Side-chain swaps in an antibody Fv against Dmd

The target is Dmd: MKTKKEIKEQRKELKDSATSVSLVKKGDKRIASPSRICSLCGQQLSGMNYTKGKALSKVNHFHLQYSKYIYFDICADINNCYKNLRKRGEMD

The starting Fv is: VH: QVQLVQSGAEVKKPGASVKVSCKASGYTFILRIINWMRQAPGQGLEWMGWIVPLTGSPTYADKFQGRVTFTLDTSISTAYMELSRLRSDDTAVYYCARSDWRFPLADYWGQGTLVTVSS VL: DVVMTQSPLSLPVTLGQPASISCRSSQSLVNSNGKNFLHWYLQKPGQSPQLLIYLASNRFSGVPDRFSGSGSGTDFTLKISRVEAEDVGVYYCMQAEEPPFTFGQGTKLEIK

Here is the predicted structure of the unmutated complex.
Amino acid sequence: MKTKKEIKEQRKELKDSATSVSLVKKGDKRIASPSRICSLCGQQLSGMNYTKGKALSKVNHFHLQYSKYIYFDICADINNCYKNLRKRGEMD
Amino acid sequence: QVQLVQSGAEVKKPGASVKVSCKASGYTFILRIINWMRQAPGQGLEWMGWIVPLTGSPTYADKFQGRVTFTLDTSISTAYMELSRLRSDDTAVYYCARSDWRFPLADYWGQGTLVTVSS
Amino acid sequence: DVVMTQSPLSLPVTLGQPASISCRSSQSLVNSNGKNFLHWYLQKPGQSPQLLIYLASNRFSGVPDRFSGSGSGTDFTLKISRVEAEDVGVYYCMQAEEPPFTFGQGTKLEIK
Repeated sequence: MKTKKEIKEQRKELKDSATSVSLVKKGDKRIASPSRICSLCGQQLSGMNYTKGKALSKVNHFHLQYSKYIYFDICADINNCYKNLRKRGEMD
Repeated sequence: QVQLVQSGAEVKKPGASVKVSCKASGYTFILRIINWMRQAPGQGLEWMGWIVPLTGSPTYADKFQGRVTFTLDTSISTAYMELSRLRSDDTAVYYCARSDWRFPLADYWGQGTLVTVSS
Repeated sequence: DVVMTQSPLSLPVTLGQPASISCRSSQSLVNSNGKNFLHWYLQKPGQSPQLLIYLASNRFSGVPDRFSGSGSGTDFTLKISRVEAEDVGVYYCMQAEEPPFTFGQGTKLEIK
């Protein structure tokens, strides 16, 4: 069972250690992948715009780059992580 | 204290599979990457690939693609490496090692698991 | 694959004397940020490898300051200013710029 304190600490470590932190707003079409998932809560963050055949952001999120081989995405709003984890039975 | 503890030595016949476990402690398991390496007797080190526990995503060195599988059980902070279709030149000590995700780096290593493949 | 070549492969050293190990890569290990993705490890007899130096020149936590790393691009050096008995083992360089990540052949350091 995860706690709010744990999620806050994990988010802080992920953000503080990133080489680049980019805020990606909902609706942004300048993203390369339709398959972004929040690394902490599993929220789908992007999808395909089938009318245009291009990826777009579905949820405000941070894109965290560490190296050319390693990146993570997390929800911009921590409360979205709490909600999703509770829905999955992983948080009170 | 970061610690990686691996499963015990194994003896296998050609054509079999082996699964090595690596239990991590002393850090937040999902916040670091797990490398797998091997070292044949009297030989140097060879990188087999890695797995990102935060996402569950593995990367395999091309030489092992199709024969190796990395898996996780995050509830017990444990990584697994399974190598199939074993042959005699797979005899080696297999290591797990933790990596910093900021750049590829094996900073803490398990004690190693000897896998002997002989007929 | 990036080939890592160490020299010497065997290094007998008198206690208290300096030692130097060379590592060369078949291609540059400098990334776009100017960092050299080259690490040094020591494998003591009967033990797992342990990290000594990362990113060419940074000492890992707990590593004595008699160990130092230098070099850039394709040529790298590990130096031990004053060899102690506990320094015996095989030294490996590792490139981490281009998968598959590769190691040098190893340099066996022993006391003569």

All structures and binding effects here come from a computer model, and none has been measured.

HC L54T, in CDR-H2, appears to impair predicted binding (HC and LC are the binder's heavy and light chains, each numbered sequentially). Neither this mutant nor the starting design, our incumbent, docks convincingly. Threonine is shorter and more polar than leucine, so lost hydrophobic surface is a possible cause.

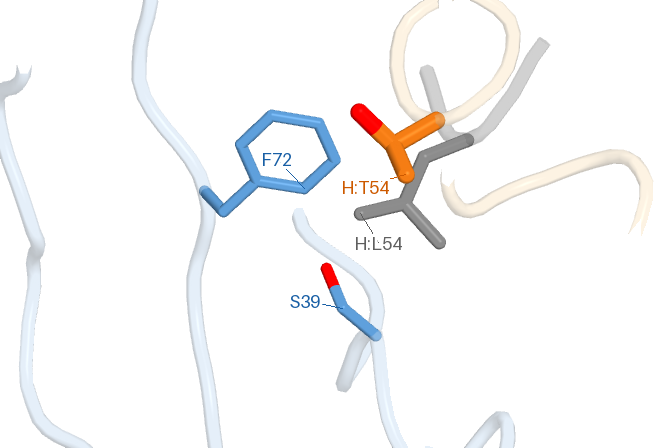
HC L54T near target S39 and F72, with the old binder laid onto the new pose, the old side chain gray, the new one orange and target residues blue. Dashes in these pictures mark polar contacts in a single prediction; a bond that most other predictions lack is treated as absent in the text.

The HC V52Y mutant's predicted affinity probably sinks below the incumbent's. This CDR-H2 swap puts a large phenol ring where a compact valine sits. Crowding would be a reasonable guess, but there is no reliable pose to check it against.

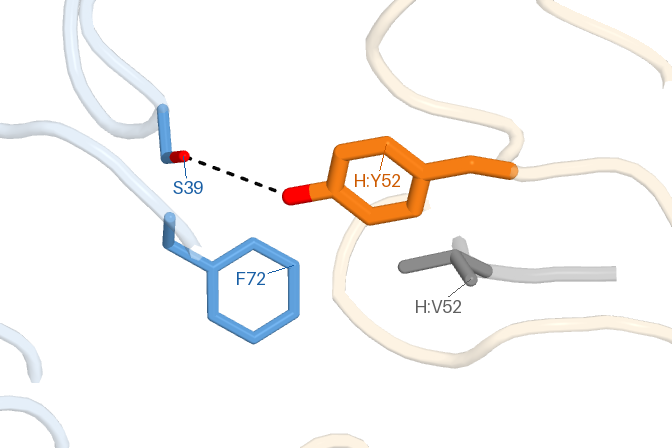
HC V52Y with target S39 and F72.

The LC P99G mutant's modelled binding parallels the incumbent's. Glycine removes the proline ring from CDR-L3 and frees the backbone, yet the complex stays unresolved. Flexibility alone seems to buy nothing in this background.

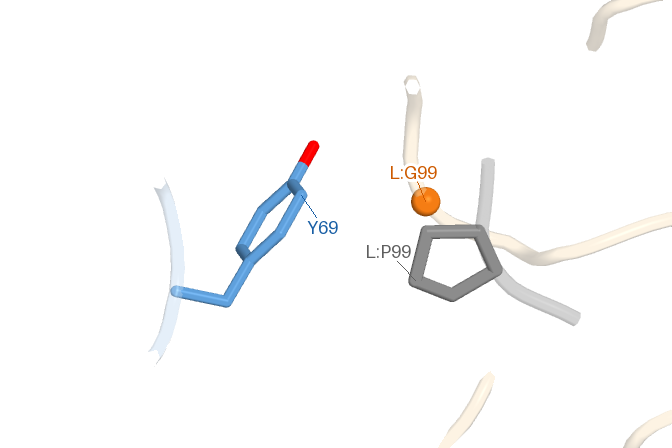
LC P99G with target Y69.

Versus the incumbent, LC E97K is predicted to bind worse. The swap reverses a charge in CDR-L3. Dmd is rich in lysine, so repulsion is plausible, though neither version is placed well enough to identify a partner.

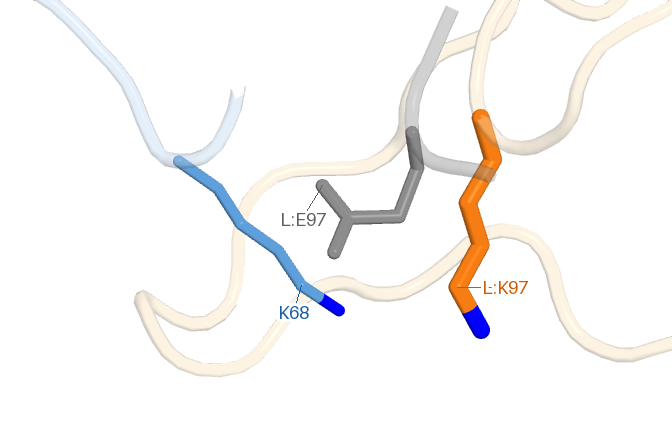
LC E97K with target K68.

Given HC R102L, the model expects essentially unaltered binding. This CDR-H3 mutant does settle into a pose, with the leucine against target Y66. An aliphatic chain suits an aromatic neighbour, but the contact brings no clear advantage, so the arginine stays.

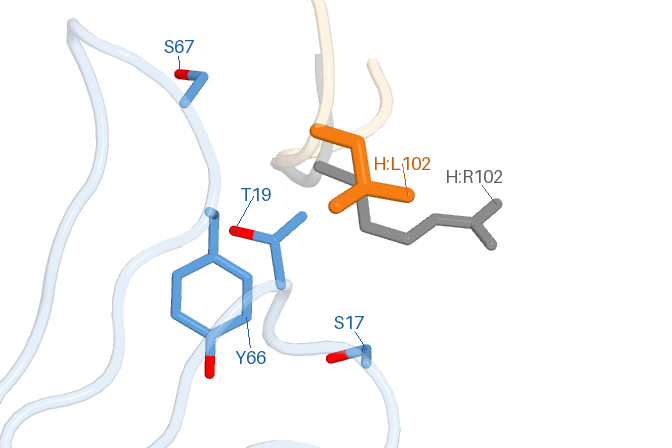
HC R102L with target S17, T19, Y66 and S67.

HC R32Y appears to weaken computed binding. CDR-H1 trades a flexible, positive side chain for a neutral ring, and the docking is uncertain with either. The arginine may be needed to pair with an acidic target residue.

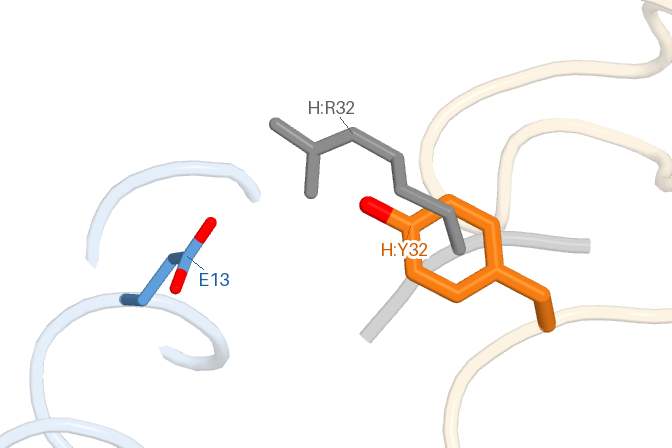
HC R32Y with target E13.

The LC E97D mutant's predicted affinity probably stays level with the incumbent's. Aspartate keeps the negative charge on a shorter arm and forms a salt bridge with target K68. That pairing suggests why lysine fares badly here, but the swap is not carried forward.

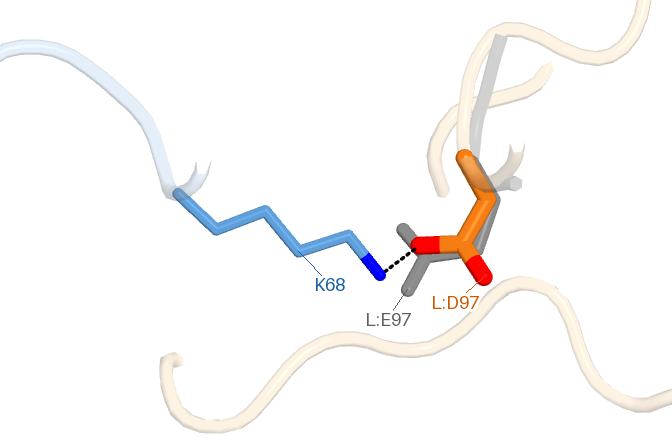
LC E97D with target K68.

In the model, HC L31K underperforms the incumbent. With no trustworthy pose on either side, I can only infer that this CDR-H1 position is partly buried, where a lysine would pay to shed its water.

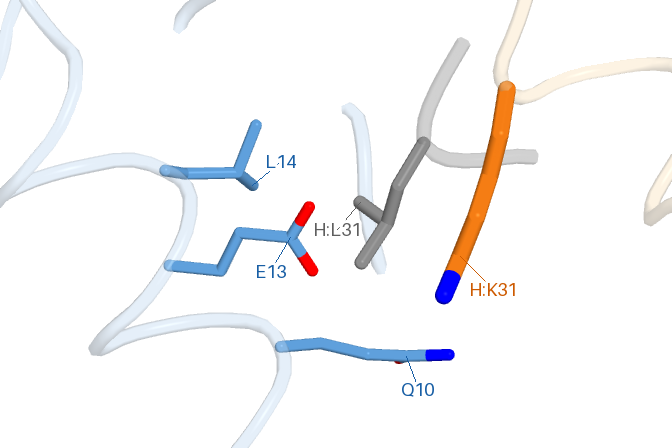
HC L31K with target Q10, E13 and L14.

Versus the incumbent, HC T55F is expected to bind worse. A small CDR-H2 residue becomes a bulky aromatic, and the Fv still finds no definite placement. As at HC 52, there may simply be too little room for a ring.

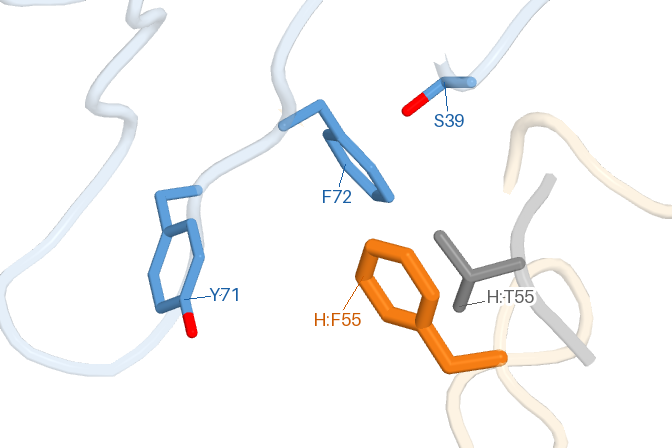
HC T55F with target S39, Y71 and F72.

Given LC E97Y, the model expects about the same binding. There are no dependable contacts to explain it. Since glutamate, aspartate and neutral tyrosine all do similarly, avoiding a positive charge here seems to matter more than keeping a negative one.

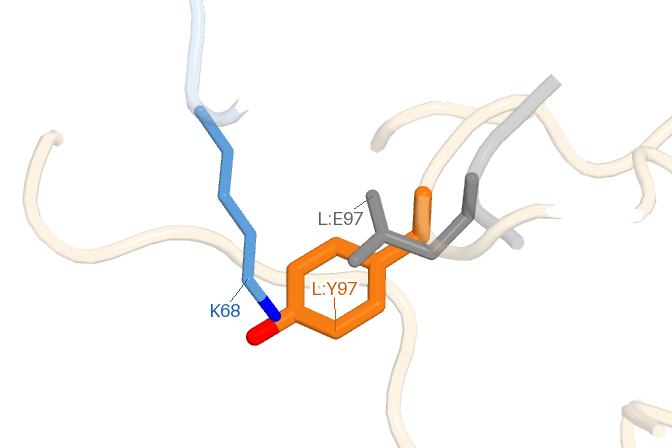
LC E97Y with target K68.

HC R102F appears to impair modelled binding. Unlike leucine at this position, phenylalanine yields no clear pose. Arginine and leucine both offer flexible aliphatic carbons, which may fit beside target Y66 more easily than a rigid ring does.

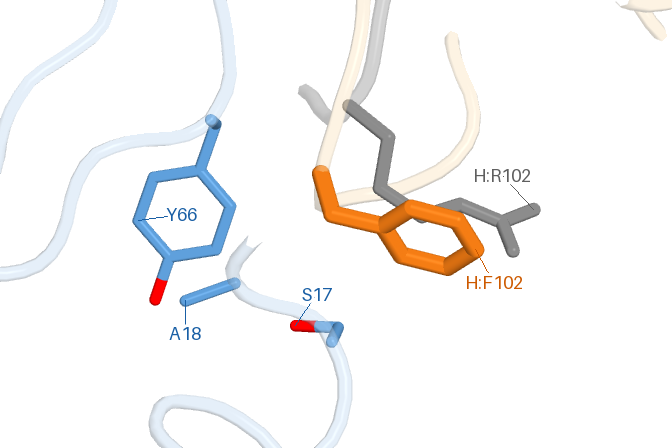
HC R102F with target S17, A18 and Y66.

The HC I30H mutant's computed affinity probably falls below the incumbent's. A branched hydrophobe in CDR-H1 gives way to a polar imidazole. Both complexes are uncertain, so an effect on loop shape is as plausible as one on the interface.

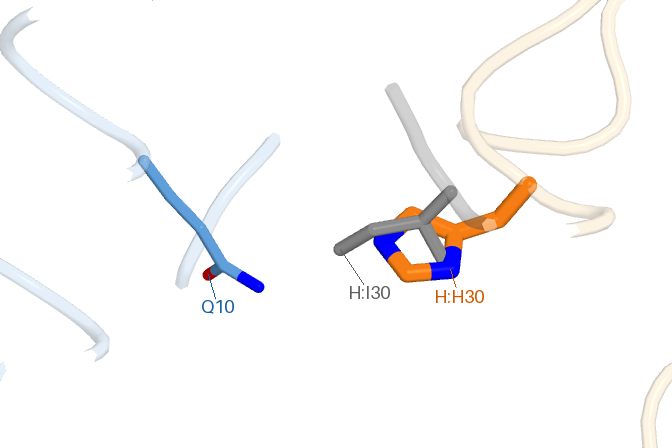
HC I30H with target Q10.

The HC L31V mutant's predicted binding falls short of the incumbent's, again without a reliable pose. Valine stays hydrophobic but is a carbon shorter. Taken with the lysine result, this suggests the position wants both leucine's reach and its nonpolar tip. The starting design remains the incumbent.

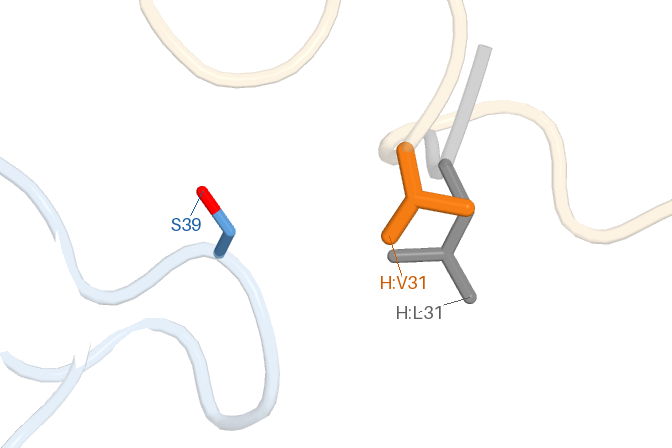
HC L31V with target S39, the old binder laid onto the new pose.

Versus the incumbent, HC W101F is predicted to bind far better. With tryptophan at this CDR-H3 position the complex is ill defined. With phenylalanine it resolves: the ring nestles among target Y66, I70 and F72, and the residue makes a backbone hydrogen bond to target S67. The likely reading is that this hydrophobic patch accommodates a single ring, while the larger indole keeps the loop from seating. This mutant becomes the incumbent.

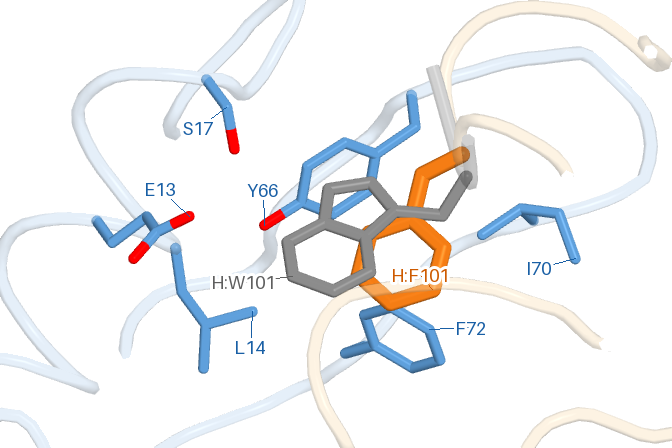
HC W101F with target E13, L14, S17, Y66, I70 and F72.

Given HC F101D, the model expects greatly diminished binding. The defined pose disappears, and with it the packing against target Y66, I70 and F72 and the bond to S67. A small, charged carboxylate is a poor substitute for a ring on a nonpolar surface, so being smaller than tryptophan is evidently not enough. HC F101 stays.

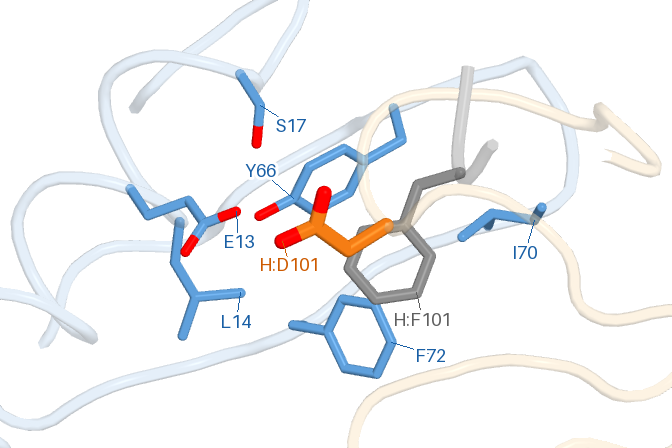
HC F101D with target E13, L14, S17, Y66, I70 and F72.

HC T28Y appears to have no real effect on predicted binding. The CDR-H1 threonine only grazes target E13, whereas tyrosine lies against target E9 and Q10 and hydrogen bonds to E9. Elsewhere, HC L31 picks up target Q10, while LC E97 loses a backbone hydrogen bond to target Y69. The changes may cancel, or contacts with these polar side chains may be worth little in competition with water. The threonine is kept.

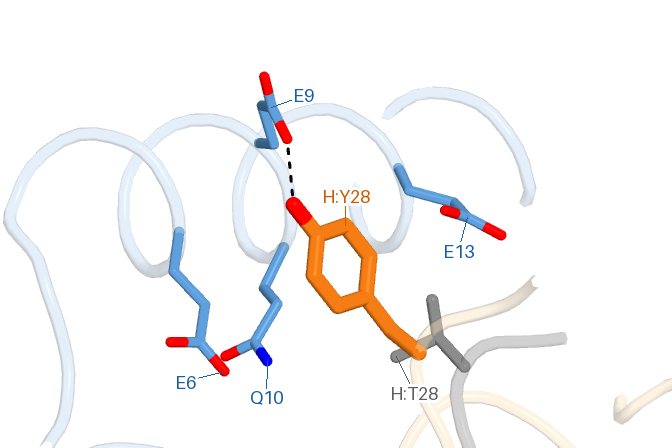
HC T28Y with target E6, E9, Q10 and E13.

The LC P99L mutant's predicted affinity probably rises above the incumbent's. Proline already rests against target Y69; leucine keeps that contact and adds a backbone hydrogen bond to it. LC E98 also gains a hydrogen bond to Y69, while LC E97 loses its backbone bond there. Leucine has the backbone NH that proline lacks, plus a side chain to cover the ring, which may explain the gain. Glycine offers only the NH, although it was tried before HC W101F, so the comparison is imperfect. LC P99L joins the incumbent.

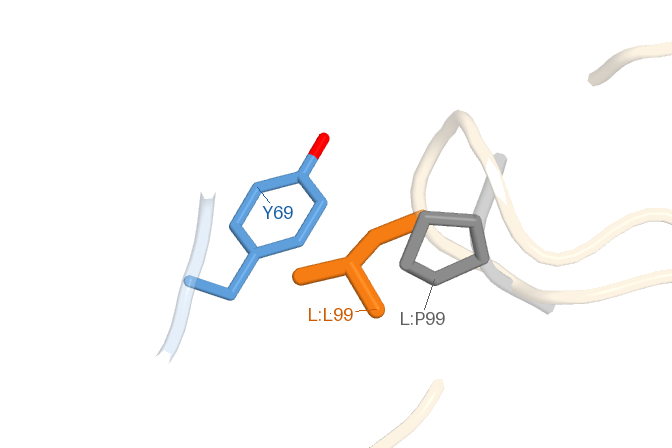
LC P99L with target Y69.

The HC P104L mutant's modelled grip on the target is tighter than before. Both proline and leucine at this CDR-H3 position touch target S67, so the local contact does not explain the difference. What is new is that HC W50, in CDR-H2, now meets target Y69. Releasing the proline may let the neighbouring loops settle more closely, and the swap is kept.

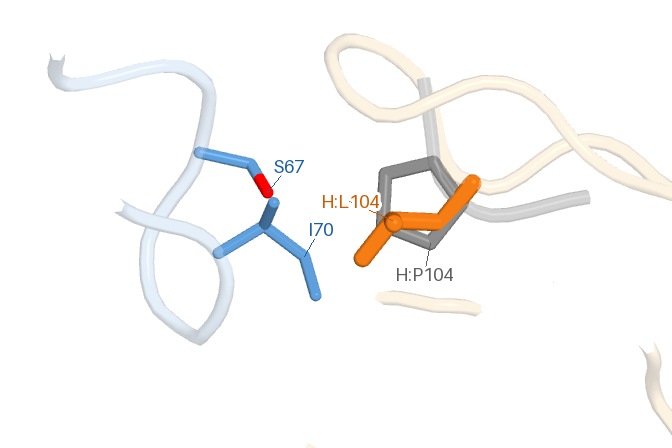
HC P104L with target S67 and I70.

The best design overall is HC W101F + HC P104L + LC P99L, which has a confidently modelled interface and is predicted to bind far better than the start: VH: QVQLVQSGAEVKKPGASVKVSCKASGYTFILRIINWMRQAPGQGLEWMGWIVPLTGSPTYADKFQGRVTFTLDTSISTAYMELSRLRSDDTAVYYCARSDFRFLLADYWGQGTLVTVSS VL: DVVMTQSPLSLPVTLGQPASISCRSSQSLVNSNGKNFLHWYLQKPGQSPQLLIYLASNRFSGVPDRFSGSGSGTDFTLKISRVEAEDVGVYYCMQAEELPFTFGQGTKLEIK

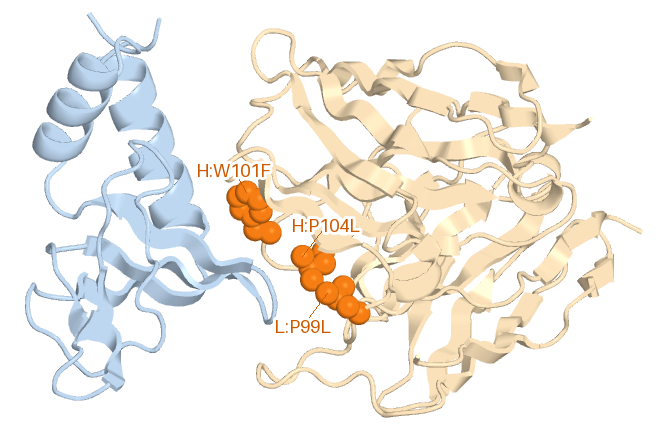
The whole final complex, with the target pale blue, the binder pale orange and the side chains that differ from the start as orange spheres.

For this target, the predictions favor above all a well-fitted ring on the strand residues Y66, I70 and F72. Phenylalanine at HC 101 supplies it, and both tryptophan and aspartate do far worse. Around that ring in the final model, HC I33 and W50 cover target I70, HC V52, L54 and T55 gather on target F72, and HC L54 also reaches target L14 and S39. Keep HC 52 and 55 compact and HC 54 a full-sized hydrophobe. Beside target Y66, HC 102 tolerates arginine or leucine better than phenylalanine.

On the target's helix, the predictions favor leucine at HC 31, against E13 and L14, and arginine at HC 32, in a salt bridge with E13. HC 30 prefers isoleucine to histidine despite making no evident contact. At the target's K68 and Y69 loop, LC E97 and E98 pair with the lysine, while LC E98, LC L99 and HC W50 hold the tyrosine. With HC F101 in place, leucine is favored over proline at LC 99 and HC 104.

The swaps to avoid are aromatics at HC 32, 52, 55 and 102, shorter side chains at HC 31 and 54, and lysine at HC 31 or LC 97. Those warnings come from a background with uncertain docking, so their structural explanations are more tentative than the case for phenylalanine at HC 101.